# Substitutions in a nanobody against endoribonuclease YbeY

The target is endoribonuclease YbeY from Spirochaetota: MKTEYMIEYDDKEYKKNIPQKDVVAWVDSVLKKLDKSDYFLSVVFTDNDRIREINKEFRGKNNETDVLSFSQIEGDDFGFENKFLGDVVIAVPYTENQAKELGHDLFTEVKYLILHGILHLLGYDHDENEEGEMSMLEKKIYNELTGDIIE

The starting nanobody, numbered sequentially along its chain: QVQLQESGGGLVQAGESLRLSCAASGGTSSINAYGWFRQAPGKEREFVASIFVKNGATYAMDFVKGRFTISRDNSKNTLYLQMNSLKPEDTAVYYCAAAKRSFLVRYPSLYDYWGQGTQVTVSS

All structures and changes in binding described here come from computation, not measurement.

## Y59W and S109D

In the binder's CDR2, Y59 hydrogen-bonds to target Q72 and rests against Q72, N82 and F84. In CDR3, S109 hydrogen-bonds to target E57. If Y59W and S109D are engineered into this binder, the target is predicted to find it a looser partner.

No reliable bound structure emerges. Tryptophan may be too bulky, or aspartate may repel E57. Neither is kept.

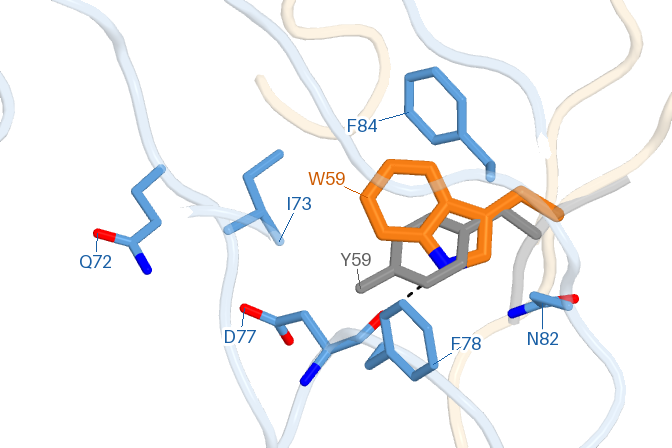
Y59W near target Q72, N82 and F84, with the old side chain gray, the new one orange and target residues blue. Dashes in these pictures mark polar contacts in a single prediction; the description keeps to bonds found in a majority of the models.

## R106K and L110M

In CDR3, R106 touches target Q72 and hydrogen-bonds to the S71 backbone, while L110 meets F58 on a target helix. The mutant bearing R106K and L110M is predicted to engage the target more tightly than the starting design does.

K106 trades the backbone bond for a salt bridge with target E74, and M110 still meets F58. Either the charge pair or methionine's flexibility could help. Both substitutions carry forward.

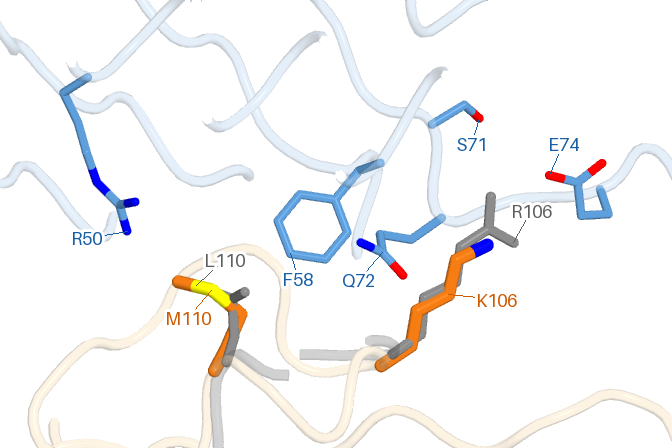
R106K and L110M with target F58, S71, Q72 and E74.

## F103I and K106Y

Binder F103 lies against target V44 and I54, and binder K106 pairs with target E74. Mutant F103I/K106Y, modelled against the target, shows a large loss in affinity.

It cannot be placed with confidence and is dropped. Isoleucine may underfill the ring's hydrophobic site, and tyrosine cannot form a salt bridge.

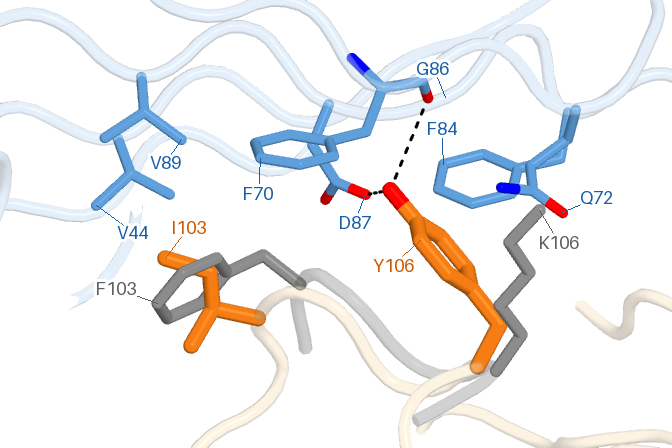
F103I and K106Y with target V44, F70, Q72 and V89.

## N55R and S102L

Binder N55 hydrogen-bonds to the backbone of target E4, and binder S102 bonds to target E8 through both backbone and side chain. With N55R and S102L built in, the target is expected to find the binder a looser partner.

R55 gains a salt bridge to E4, and L102 touches target M6 and makes backbone bonds to E8 and S42. However, the original side-chain hydrogen bonds vanish, and binder K54 loses target E4 and Y5. These losses probably outweigh the gains, and the pair is discarded.

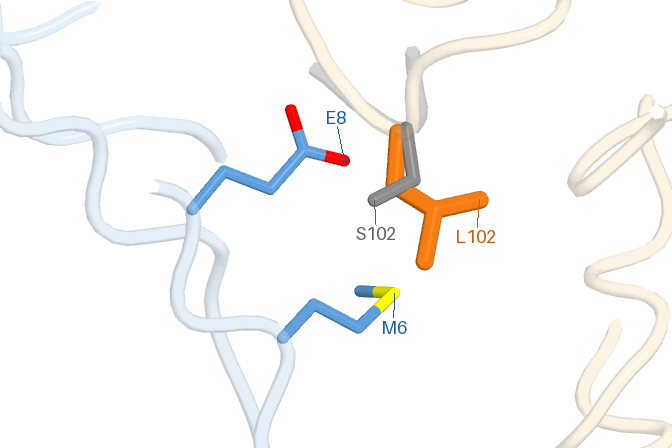
S102L beside target M6 and E8.

## F52E

F52, in CDR2, nestles among target M6, F40 and F84. The binder bearing F52E is predicted to engage the target far less tightly than the best design so far.

The complex has no dependable model, but burying a charge in this hydrophobic patch is likely costly. F52 stays.

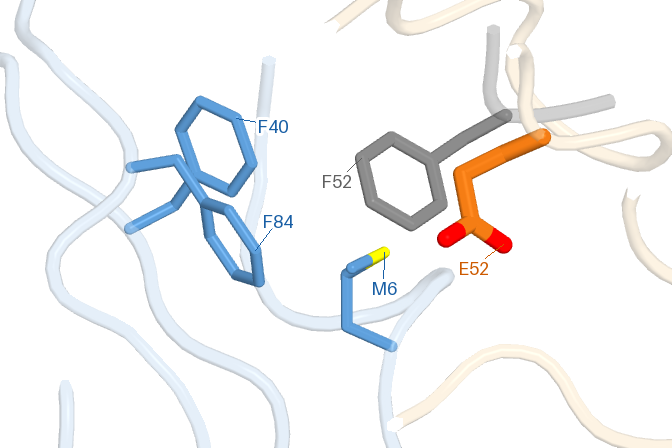
F52E among target M6, F40 and F84.

## A57G

In CDR2, A57 leans on target F40. Mutant A57G shows a computed gain in affinity and becomes the best design so far.

Glycine only grazes F40, which binder N55 now contacts. Removing the methyl group may let the loop settle differently, apparently offsetting the contacts that binder K65 and F103 lose with target F80 and I54, respectively.

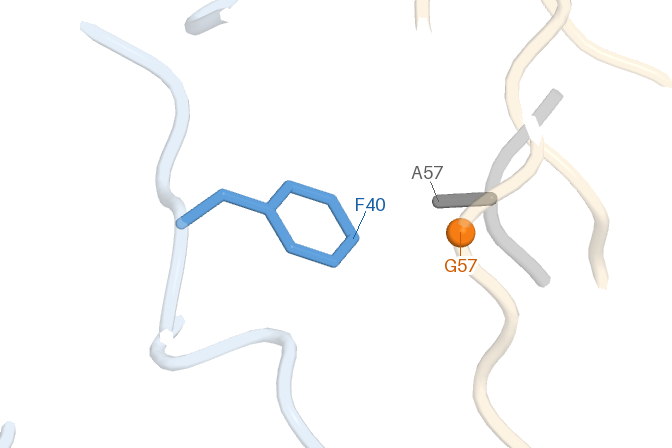
A57G beside target F40.

## S109N

Binder S109 hydrogen-bonds to E57 on a target helix. If S109N is introduced, the target is predicted to find the binder an essentially unchanged partner.

Asparagine keeps that bond and also touches target F58. Both side chains can donate a hydrogen bond, which may make them interchangeable here. Serine is retained.

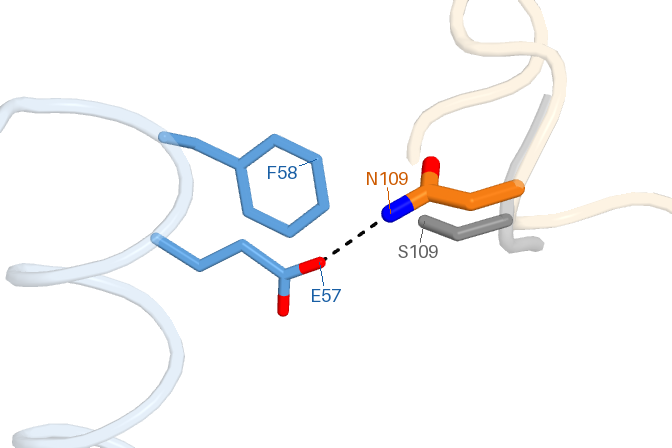
S109N beside target E57 and F58.

## F52Y and R101K

Binder F52 contacts target M6, F40 and F84, while R101 in CDR3 forms salt bridges with target E8 and D10. The binder bearing F52Y and R101K is computed to hold the target far less tightly than the best design so far.

Y52 keeps the same neighbors, but K101 bridges only to D10, and binder S102 loses target M6. A hydroxyl in a nonpolar patch, the missing E8 bridge, or both could be responsible. Neither substitution is kept.

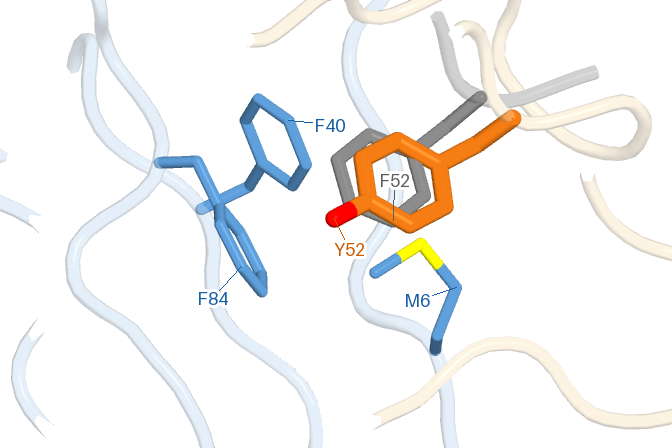
F52Y among target M6, F40 and F84.

## T58I and M110I

Binder T58 only brushes target F40, E81, N82 and F84, and binder M110 now just skims target R50 and F58. Mutant T58I/M110I, modelled against the target, shows about the same affinity.

Both isoleucines remain marginal to the interface, which may explain the indifference despite some shifted contacts elsewhere. The pair is not carried forward.

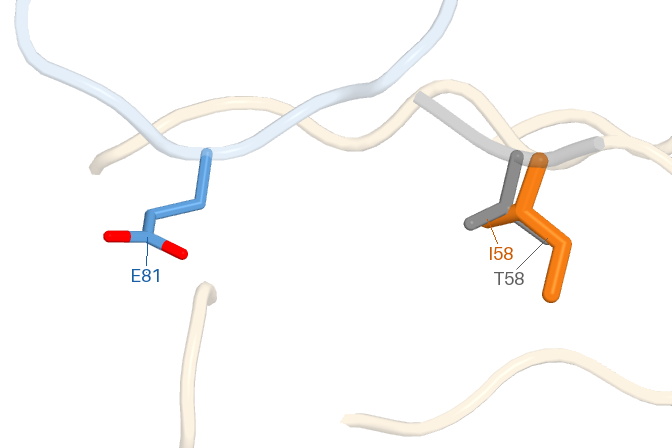
T58I near target E81.

## A99M and K106R

In CDR3, A99 has no consistent target contact, while K106 touches target Q72 and pairs with E74. If A99M and the reversion K106R are introduced, the target is expected to find the binder a tighter partner.

M99 makes no lasting contact either, and R106 gives up the salt bridge. Elsewhere, binder K54 and N55 reach target M6 and binder F103 regains target I54, while binder L104 loses its packing against target D87. An indirect effect on loop shape is possible, but the contacts offer no clear explanation. Both substitutions carry forward.

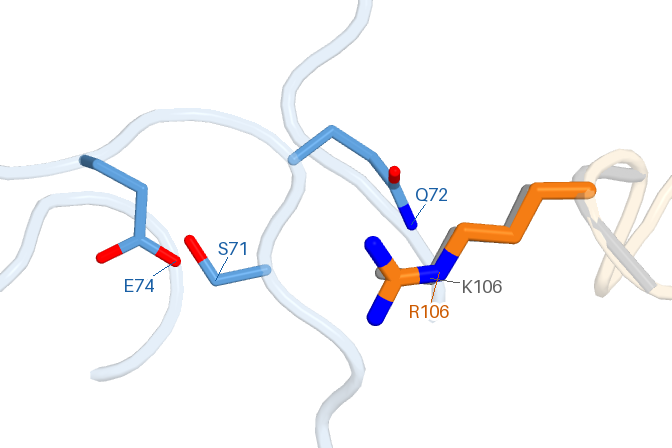
K106R near target S71, Q72 and E74.

## L104P

In CDR3, L104 sits against target F58 and F70, and its backbone hydrogen-bonds to target D87. The binder bearing L104P is predicted to engage the target far less tightly than the best design so far.

No convincing bound arrangement is found. Proline lacks an amide hydrogen and restricts the backbone, so it probably disrupts both bonding and packing. L104 stays.

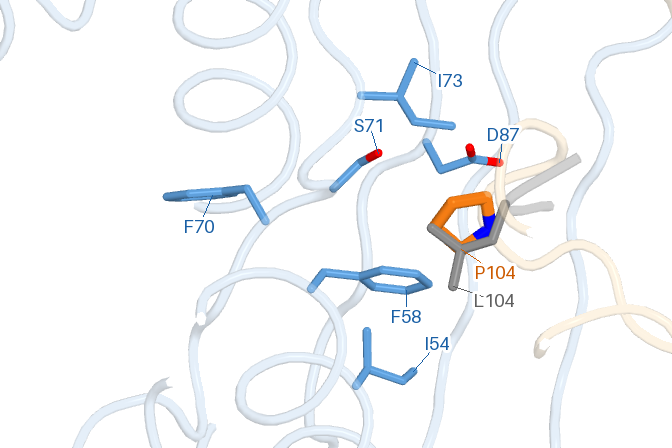
L104P among target F58, F70 and D87.

## F52M and Y59N

Binder F52 covers target M6, F40 and F84, while binder Y59 bonds to target Q72 and also touches N82 and F84. Mutant F52M/Y59N shows a large computed loss in affinity and is dropped.

M52 reaches only M6, N59 reaches only Q72, and binder K54 and N55 also lose contacts. Without the two rings, CDR2 probably cannot cover the surface around target F84.

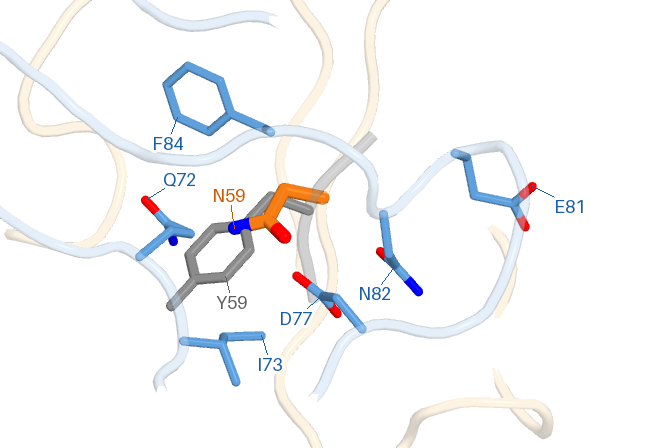
Y59N near target Q72, N82 and F84.

## Y107M and S109G

Binder Y107 rests on target F58, and binder S109 bonds to target E57. With Y107M and S109G built in, the target is predicted to find the binder a looser partner.

M107 still meets F58, but G109 makes no stable contact. The cost could come from the missing hydrogen bond or the missing ring. Neither substitution is kept.

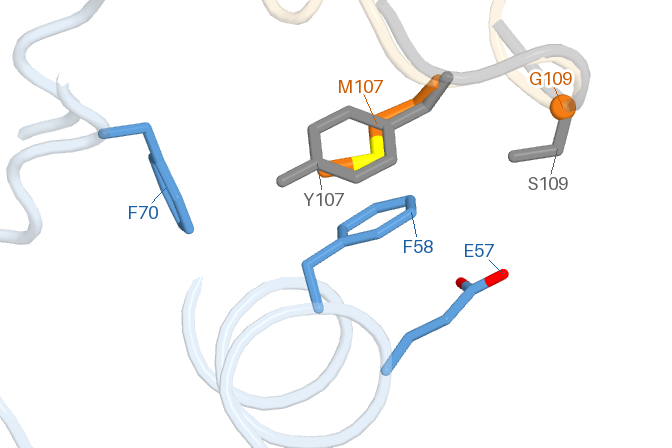
Y107M and S109G with target E57, F58 and F70.

## S109Y

The hydroxyl of binder S109 bonds to target E57. The binder bearing S109Y is expected to engage the target less tightly than the best design so far.

Tyrosine lies against target E57 and F58 without forming that bond. Since asparagine keeps the bond and is tolerated, hydrogen bonding seems to matter more here than added surface. S109 stays.

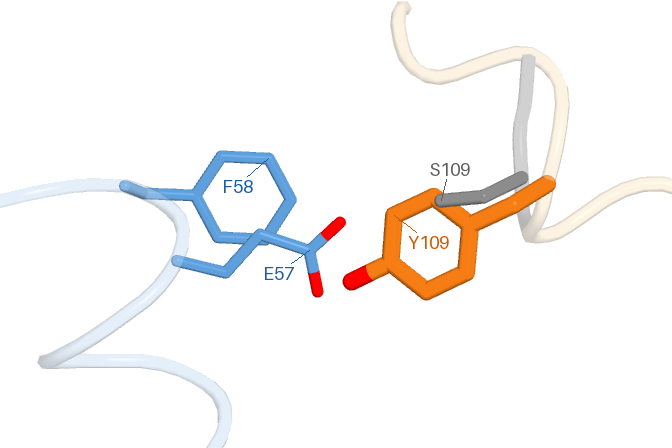
S109Y beside target E57 and F58.

## Y59H and R101K

Binder Y59 contacts target Q72, N82 and F84, and binder R101 bridges target E8 and D10. Mutant Y59H/R101K, modelled against the target, shows a loss in affinity and is set aside.

H59 hydrogen-bonds to Q72 and N82, but the backbone of binder A60 loses its bond to N82. K101 again forfeits the E8 salt bridge. That recurrence suggests arginine's broader charged group suits this acidic pair, although R101K is never tested alone.

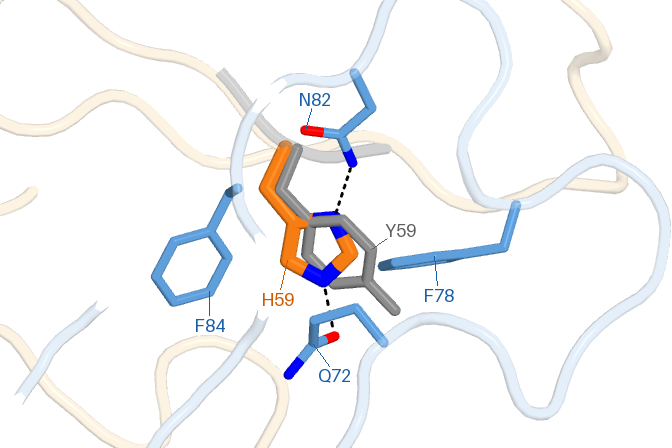
Y59H near target Q72, N82 and F84.

## The final design

The best design overall carries A57G, A99M and L110M, with arginine restored at position 106. It is predicted to bind far better than the starting nanobody, with moderate confidence in the modelled interface.

Its sequence: QVQLQESGGGLVQAGESLRLSCAASGGTSSINAYGWFRQAPGKEREFVASIFVKNGGTYAMDFVKGRFTISRDNSKNTLYLQMNSLKPEDTAVYYCAAMKRSFLVRYPSMYDYWGQGTQVTVSS

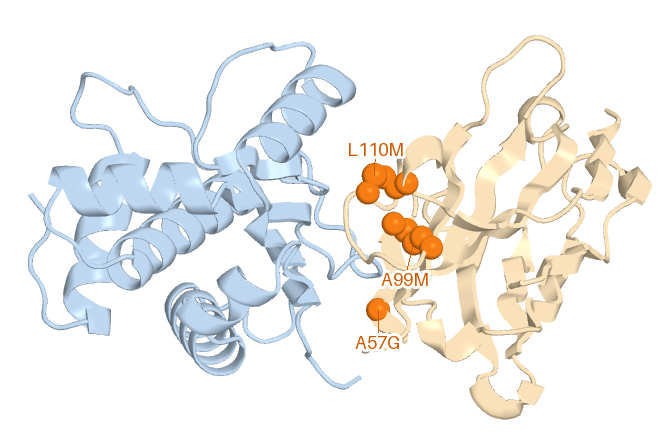
The final complex, with the target pale blue, the binder pale orange and the substitutions A57G, A99M and L110M as orange spheres.

## What this target wants from a binder

The predictions favor hydrophobic anchors on both CDR2 and CDR3. Binder F52 covers target M6, F40 and F84, while binder L104 meets target F58 and F70 and offers a backbone bond to D87. Evidence from paired substitutions, which is less certain, also favors keeping the binder's aromatic Y59, F103 and Y107.

Around these anchors, the predictions favor specific polar partners: binder R101 for target E8 and D10, binder S102 for target E8, and serine or asparagine at binder position 109 for target E57. Glycine is preferred to alanine at binder position 57, while the methionines at 99 and 110 appear in improved pairs without individual proof of benefit.

The clearest things to avoid in the binder are a negative charge at 52, proline at 104 and a bulky ring at 109 that sacrifices the hydrogen bond.